Researcher: The target is a sigma factor from Bacillales, possibly a single domain of it: MNIKLGLVARAKAGDSDAFQMLIHQEKANLYKMAFVYTRNEDDALEVFQETVYKALISISTLKDDQYVTTWLTRVLINTSVQHRGSGLSFRGLV

The starting nanobody, numbered sequentially like the target, is: EVQLVESGGGLVQAGESLRLSCAASGSASLIFVNGWYRQPPGKQREGVAAIILDLVTRYAESVKGRFAISKANAKNTVYLQMNSLRPEDTAVYYCKVLGRTNEYWGQGTQVTVSS

A model of the two together, with the target as the first chain:
């Protein structure tokens, strides 16, 4: 049994409450990792925001729900590497 | 389809407060990001504040500590509390929402801050 798997299935179907609960479970680790890559609190928050948004629009492409944590981590790492260090950029408001 | 209705704008003196509201209605869709943008007279539209799933808030540096974004889920409404207003905050304020595939904008509400 895995409550996380149920959340993933619901999130993939467009359930925003499920997606929020899933991100809530992962946010401490995701933010910590973003800070490791950016070394800057404002940049880490921007990377986290971008990661959540990218995950929101692409979680339906996750092939195996069991790997959601690994998948989120990869989205965050890719976002961190591509981040340009503008902590005041509002492109990420979307 | 989502429809956005902004309200709460008006004319105020510097130092005063206003609360903007953005009510979403229409077809139920996933609204994951809510944001406020503003367009000052003769300038380009700029981001002001955003909230993602009640988890993360972002603010323009020029409004940090003075503005607060919040969301009332039961009313499907997003608020922008604007405190310590300055003449530089004068602009048309726009509500924006993002769903999974679409973005939607409100019509805008004028905020004018006189010195």
């Amino acid at each position: 049994m895995n409550i996380k798997l149920g959340l993933v299935a619901r999130a993939k179907a467009g359930d925003s409450d499920a997606f929020q609960m899933l991100i809530h479970q992962e946010k401490a680790n995701l933010y910590k990792m973003a800070f490791v890559y950016t070394r800057n609190e404002d940049d880490a928050l921007e990377v986290f925001q971008e990661t959540v948004y990218k995950a929101l629009i692409s979680i339906s492409t996750l092939k195996d729900d069991q790997y959601v944590t690994t998948w989120l981590t990869r989205v965050l790492i890719n976002t961190s590497v591509q981040h340009r260090g503008s902590g005041l950029s509002f492109r990420g408001l979307v | 389809e989502v429809q956005l209705v902004e309200s709460g704008g008006g004319l105020v003196q510097a130092g005063e407060s206003l609360r903007l509201s953005c009510a979403a209605s229409g077809s139920a869709s996933l609204i994951f990001v809510n944001g406020w943008y503003r367009q000052p007279p003769g300038k380009q539209r700029e981001g002001v504040a955003a909230i993602i799933l009640d988890l993360v808030t972002r603010y323009a540096e020029s409004v940090k500590g003075r503005f607060a974004i919040s969301k009332a889920n039961a009313k499907n409404t997003v608020y922008l509390q604007m405190n310590s207003l300055r003449p530089e905050d004068t602009a048309v304020y726009y509500c924006k929402v993002l769903g999974r595939t679409n973005e939607y904008w409100g019509q805008g509400t004028q905020v004018t801050v006189s010195s």

Modeller: All structures and binding outcomes here are predicted, and none is measured.

Researcher: Is the candidate with R100Y in CDR3 predicted to bind worse than the starting parent?

Modeller: Yes, it is worse. An aromatic ring replaces a positive charge, but neither design docks convincingly, so contacts cannot explain why.

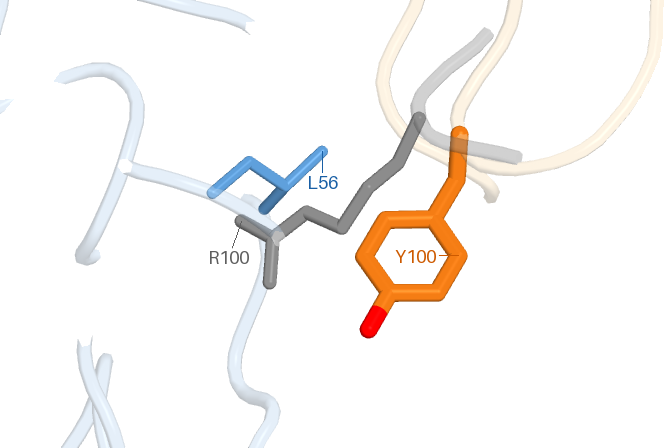
R100Y near target L56, with the old binder overlaid on the new pose; close-ups show old side chains gray, new ones orange and target residues blue. Each close-up shows one of several predicted models, with close polar atoms joined by dashes; a bond that most other predictions lack is treated as absent in the text.

Researcher: Say what L30I and F32D in CDR1, with L55Q in CDR2, do to the modelled interaction.

Modeller: They loosen it. Two hydrophobic side chains become polar, which may remove useful surface, though placement is uncertain before and after.

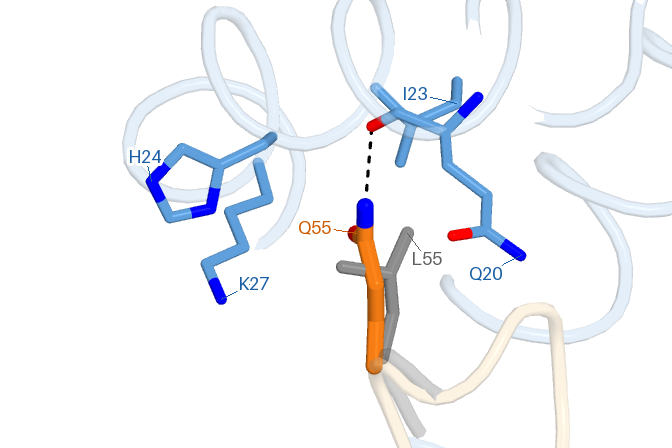
L55Q with target Q20, I23, H24 and K27.

Researcher: Does R58T in CDR2 strengthen predicted binding?

Modeller: No, it gets weaker. Threonine is shorter and uncharged, but there is no reliable pose to interpret.

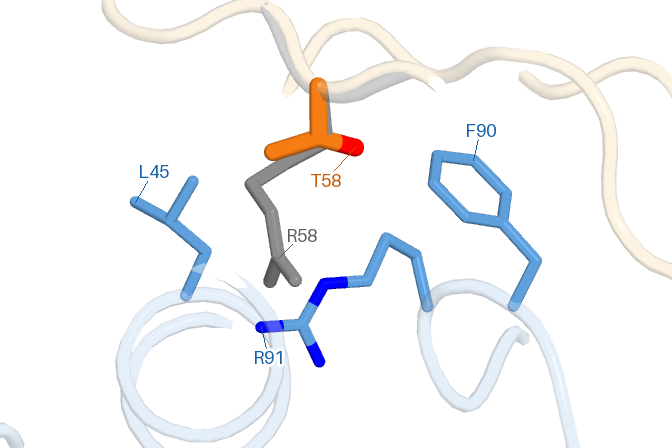
R58T with target L45, F90 and R91, the old binder overlaid on the new pose.

Researcher: Is R58N, with L98E and E103D in CDR3, expected to bind worse?

Modeller: Yes. The binder becomes more negative and still finds no settled position, so the cause is unclear.

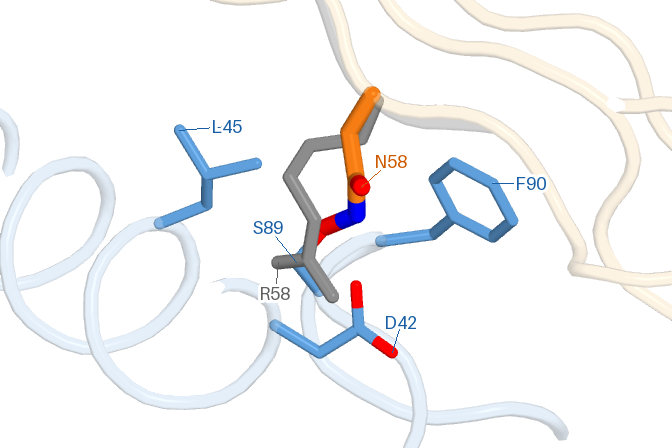
R58N with target D42, L45, S89 and F90, the old binder overlaid on the new pose.

Researcher: What do V33L in CDR1 and D54F and V56G in CDR2 do?

Modeller: Nothing notable; predicted binding holds, and docking remains uncertain. The starting design is still the parent.

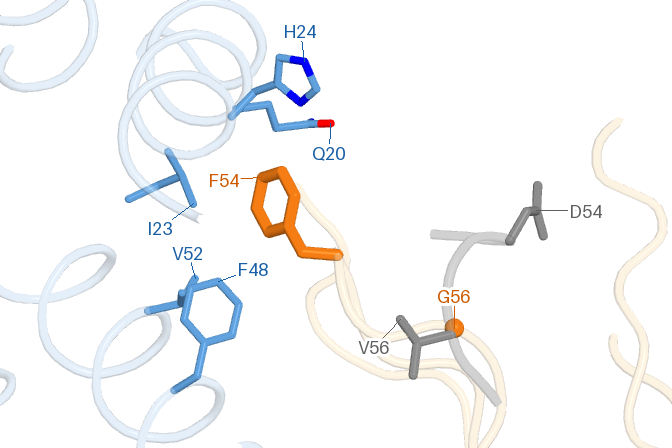
D54F and V56G with target Q20, H24 and F48, the old binder overlaid on the new pose.

Researcher: Do L30G, V56A and R58N strengthen modelled binding?

Modeller: Yes, and this candidate becomes the parent. A credible pose emerges, with binder A56 against target Q49 and binder N58 against target F90 and L93. Binder G30 makes no lasting contact. Smaller side chains may let CDR2 sit closer, but no single replacement can take the credit.

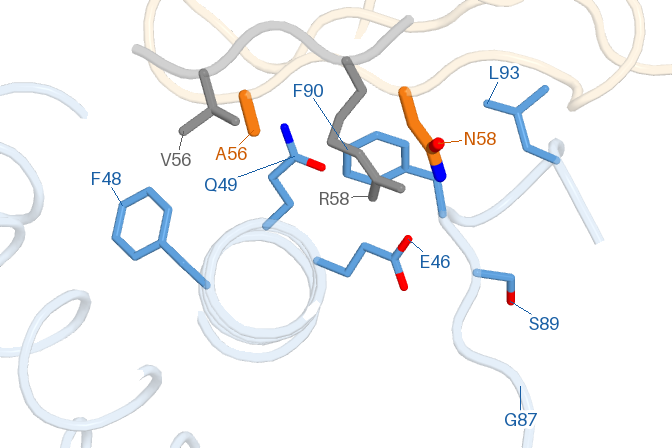
R58N and V56A with target Q49, F90 and L93.

Researcher: Is the candidate with F32I, I52L and N102G predicted to be worse?

Modeller: Yes, it is worse, and the pose becomes unreliable. In the parent, binder F32 lies against target S16 and L56, and binder I52 in CDR2 against target V52 and Y53, while N102 in CDR3 has no stable partner. Reshaping these hydrophobic contacts may disturb the fit.

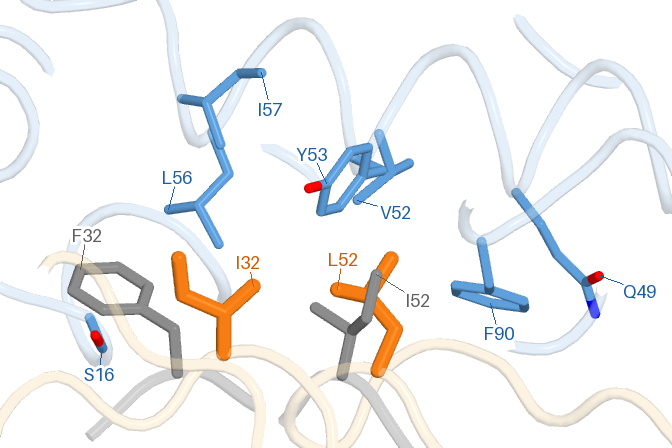
I52L and F32I with target S16, V52, Y53 and L56.

Researcher: Say what G30D, D54N and L98I do.

Modeller: They loosen the predicted interaction, leaving no dependable pose. Of these binder residues, only D54 has steady contacts in the parent, hydrogen-bonding to target Q20 and H24. Neutral asparagine may suit the histidine less well, though the other replacements could be responsible.

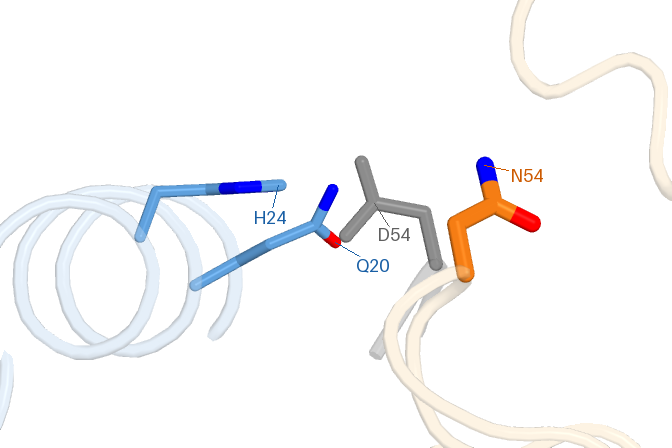
D54N with target Q20 and H24.

Researcher: Do I31Y, L55Y and L98G strengthen predicted binding?

Modeller: No, it gets much weaker, and docking turns uncertain. The parent's I31 only grazes target S16 and its L98 has no steady partner, but its L55 nestles among target F19, Q20, I23, H24 and V52. That largely hydrophobic patch may accommodate tyrosine's bulk and hydroxyl poorly.

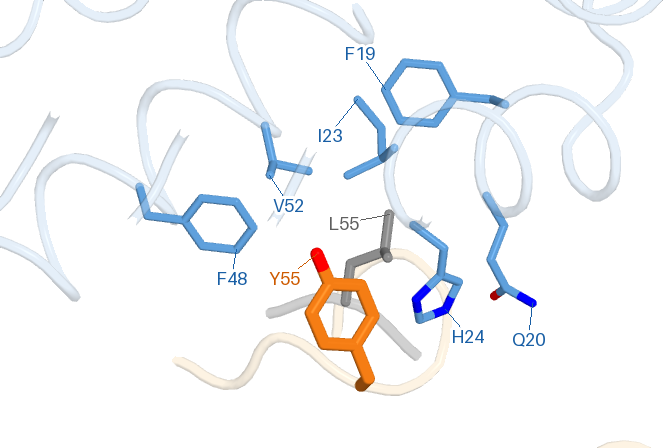
L55Y with target F19, I23, H24 and V52, the variant overlaid on the earlier pose.

Researcher: Is L55F alone expected to bind worse?

Modeller: Yes. Leucine's packing in that patch gives way to an uncertain pose. Phenylalanine has no hydroxyl, so size or shape seems to be the difficulty in this parent.

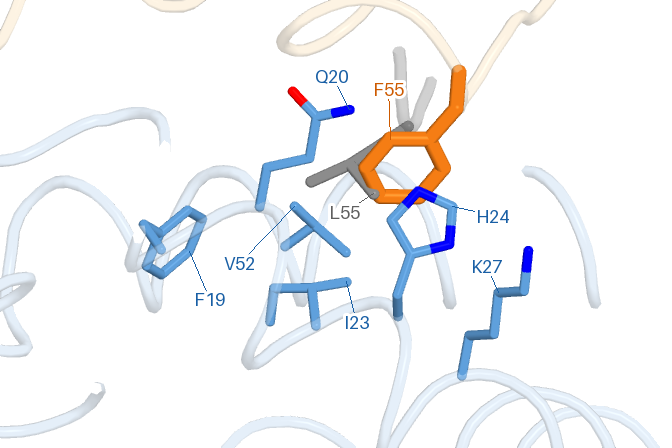
L55F with target F19, Q20, I23, H24 and V52.

Researcher: What do I52F, D54A and R100I do?

Modeller: They loosen the modelled interaction greatly, and no trustworthy pose remains. The binder loses the side chains that hydrogen-bond to target Q20 and H24 (D54) and to the target K12 backbone (R100). The new ring may also crowd target V52 and Y53.

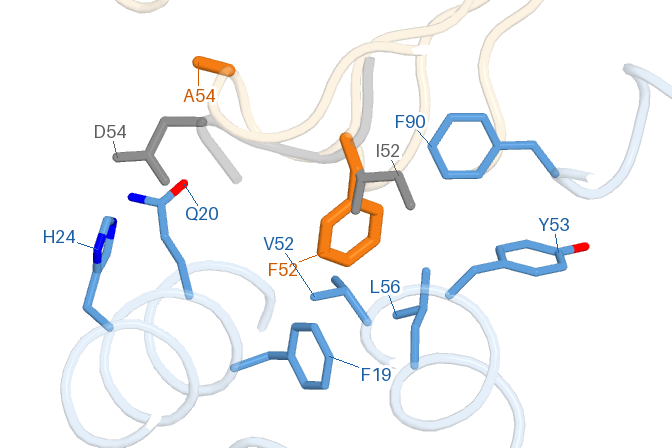
I52F and D54A with target Q20, H24, V52 and Y53, the variant overlaid on the earlier pose.

Researcher: Does L98Q strengthen predicted binding?

Modeller: Yes, making it the new parent. Leucine has no consistent contact, whereas glutamine brushes target Y53 and L93. A neutral amide may suit the edge of the interface beside a tyrosine hydroxyl, although such light contact explains little.

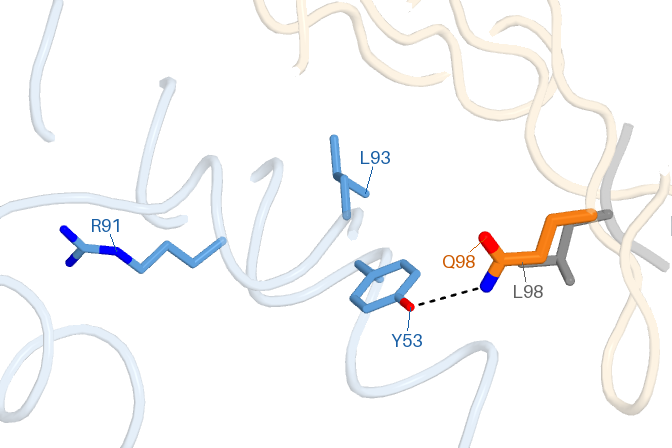
L98Q with target Y53, R91 and L93.

Researcher: Is the candidate with V33F, I52L and A56V predicted to be worse?

Modeller: Yes, far worse, with no convincing placement. The parent's V33 skims target Y53 and L56, its I52 meets target V52 and Y53, and its A56 rests on target Q49. Added bulk at binder positions 33 and 56 may hold the surfaces apart.

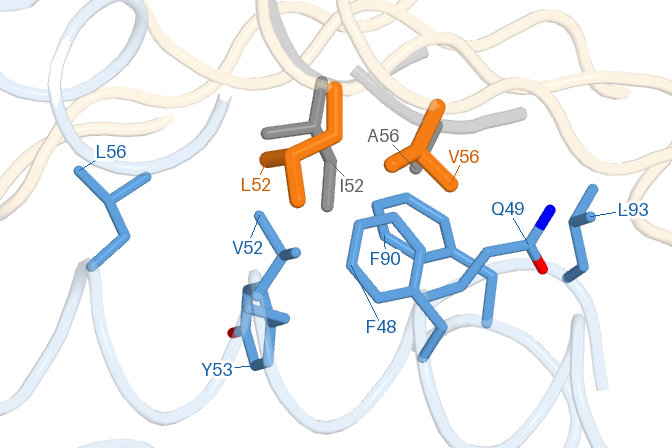
I52L and A56V with target Q49, V52, Y53 and F90.

Researcher: Say what I52L and L55F, with T101S in CDR3, do.

Modeller: They tighten the predicted interaction greatly, and all are carried forward. Binder L52 keeps target V52 and Y53 and adds F90. Binder F55 trades target F19 for F48, and its backbone hydrogen-bonds to target Q49. Binder S101, like threonine, makes no steady contact.

Elsewhere, binder S29 and I31 gain hydrogen bonds to target S16, and binder N58 to the target R91 backbone. Binder D54 and T57 lose theirs to target Q20 and Q49, respectively. Since L55F alone fares worse in the previous parent, the ring probably needs this altered setting, perhaps the neighbouring leucine.

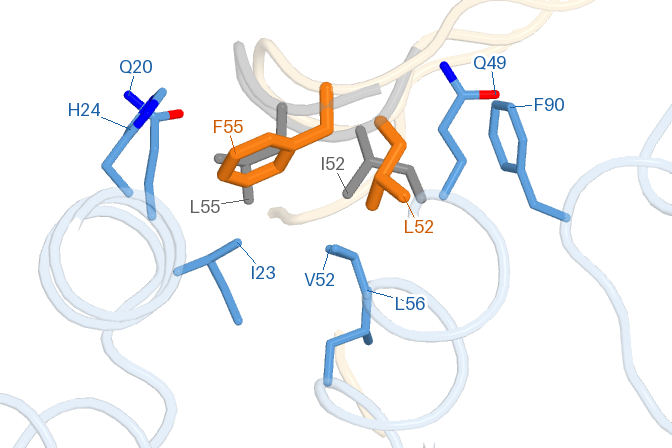
L55F and I52L with target I23, H24, Q49, V52 and F90.

Researcher: Does N34W in CDR1 strengthen modelled binding?

Modeller: No, it stays about the same, so the parent keeps N34. Neither side chain engages the target steadily, which may explain the indifference, although binder R100 gains packing against target S60.

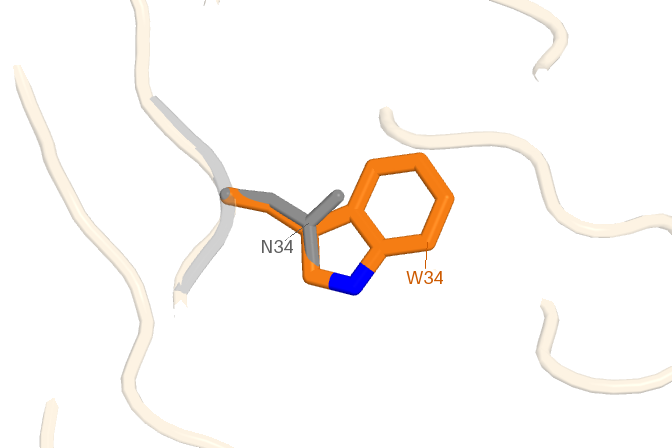
N34W, with no target residue close enough to be drawn.

Researcher: Is F32M, with A50V in CDR2 and G99T in CDR3, expected to bind worse?

Modeller: No, it is better, and all are kept. Binder M32 preserves the ring's contacts with target G14, S16, F19 and L56. Binder V50 reaches beyond target F90 to L93 and V94, plausibly filling hydrophobic space that alanine leaves open, though its effect is not isolated. Binder position 99 still has no stable partner. Binder R100 settles against target S60, giving up target I57 and hydrogen bonds to the A11 and L56 backbones.

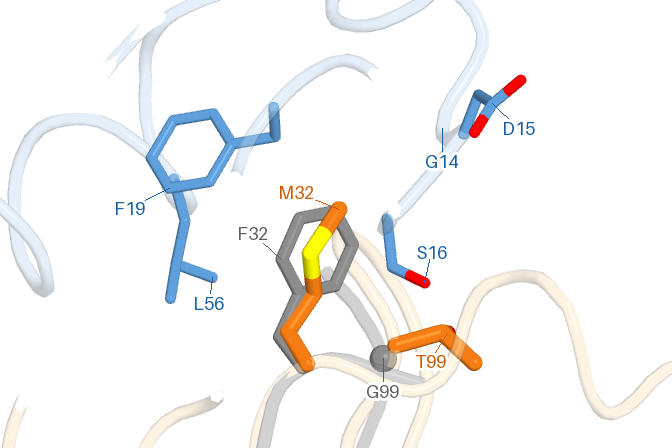
F32M and G99T with target G14, S16, F19 and L56.

Researcher: Which design is best overall?

Modeller: That last candidate, which has a confidently modelled interface and far better predicted binding than the start: EVQLVESGGGLVQAGESLRLSCAASGSASGIMVNGWYRQPPGKQREGVAVILLDFATNYAESVKGRFAISKANAKNTVYLQMNSLRPEDTAVYYCKVQTRSNEYWGQGTQVTVSS

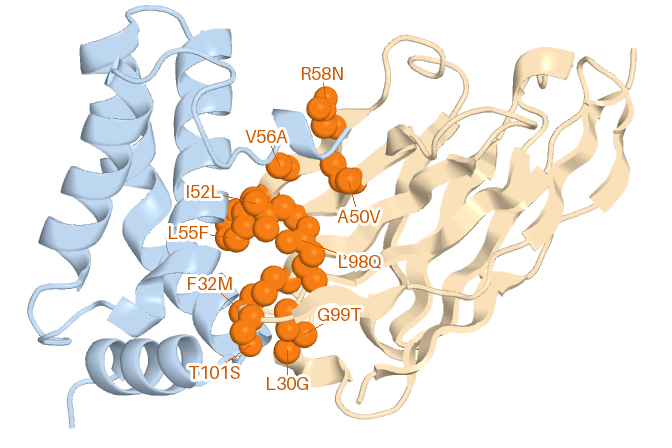
The whole final complex, with the target pale blue, the binder pale orange and side chains that differ from the start as orange spheres.

Researcher: What does this target want from a binder?

Modeller: The predictions favor a hydrophobic CDR2 fitted against the target's helices. Binder F55 sits among target I23, H24, F48 and V52, with binder L53 nearby on target F19 and Q20. Binder L52 and V50 cover the surface from target V52 and Y53 to F90, L93 and V94, beside a small A56. In CDR1, hydrophobic M32 covers target F19 and L56.

They also favor polar partners around that core. Binder D54 hydrogen-bonds to target H24, Q98 to target Y53, and R100 to target S60 and the K12 backbone. Binder N58 and framework Y37 bond to the target backbone at R91 and L93, while the CDR1 backbone holds target S16.

The predictions argue against stripping the polar groups from binder positions 54 and 100, enlarging 33 and 56 together, or placing polar side chains at 32 and 55, though most of this evidence comes from combined replacements. Phenylalanine at binder position 55 is favored only with accompanying changes, so judge it together with its neighbours.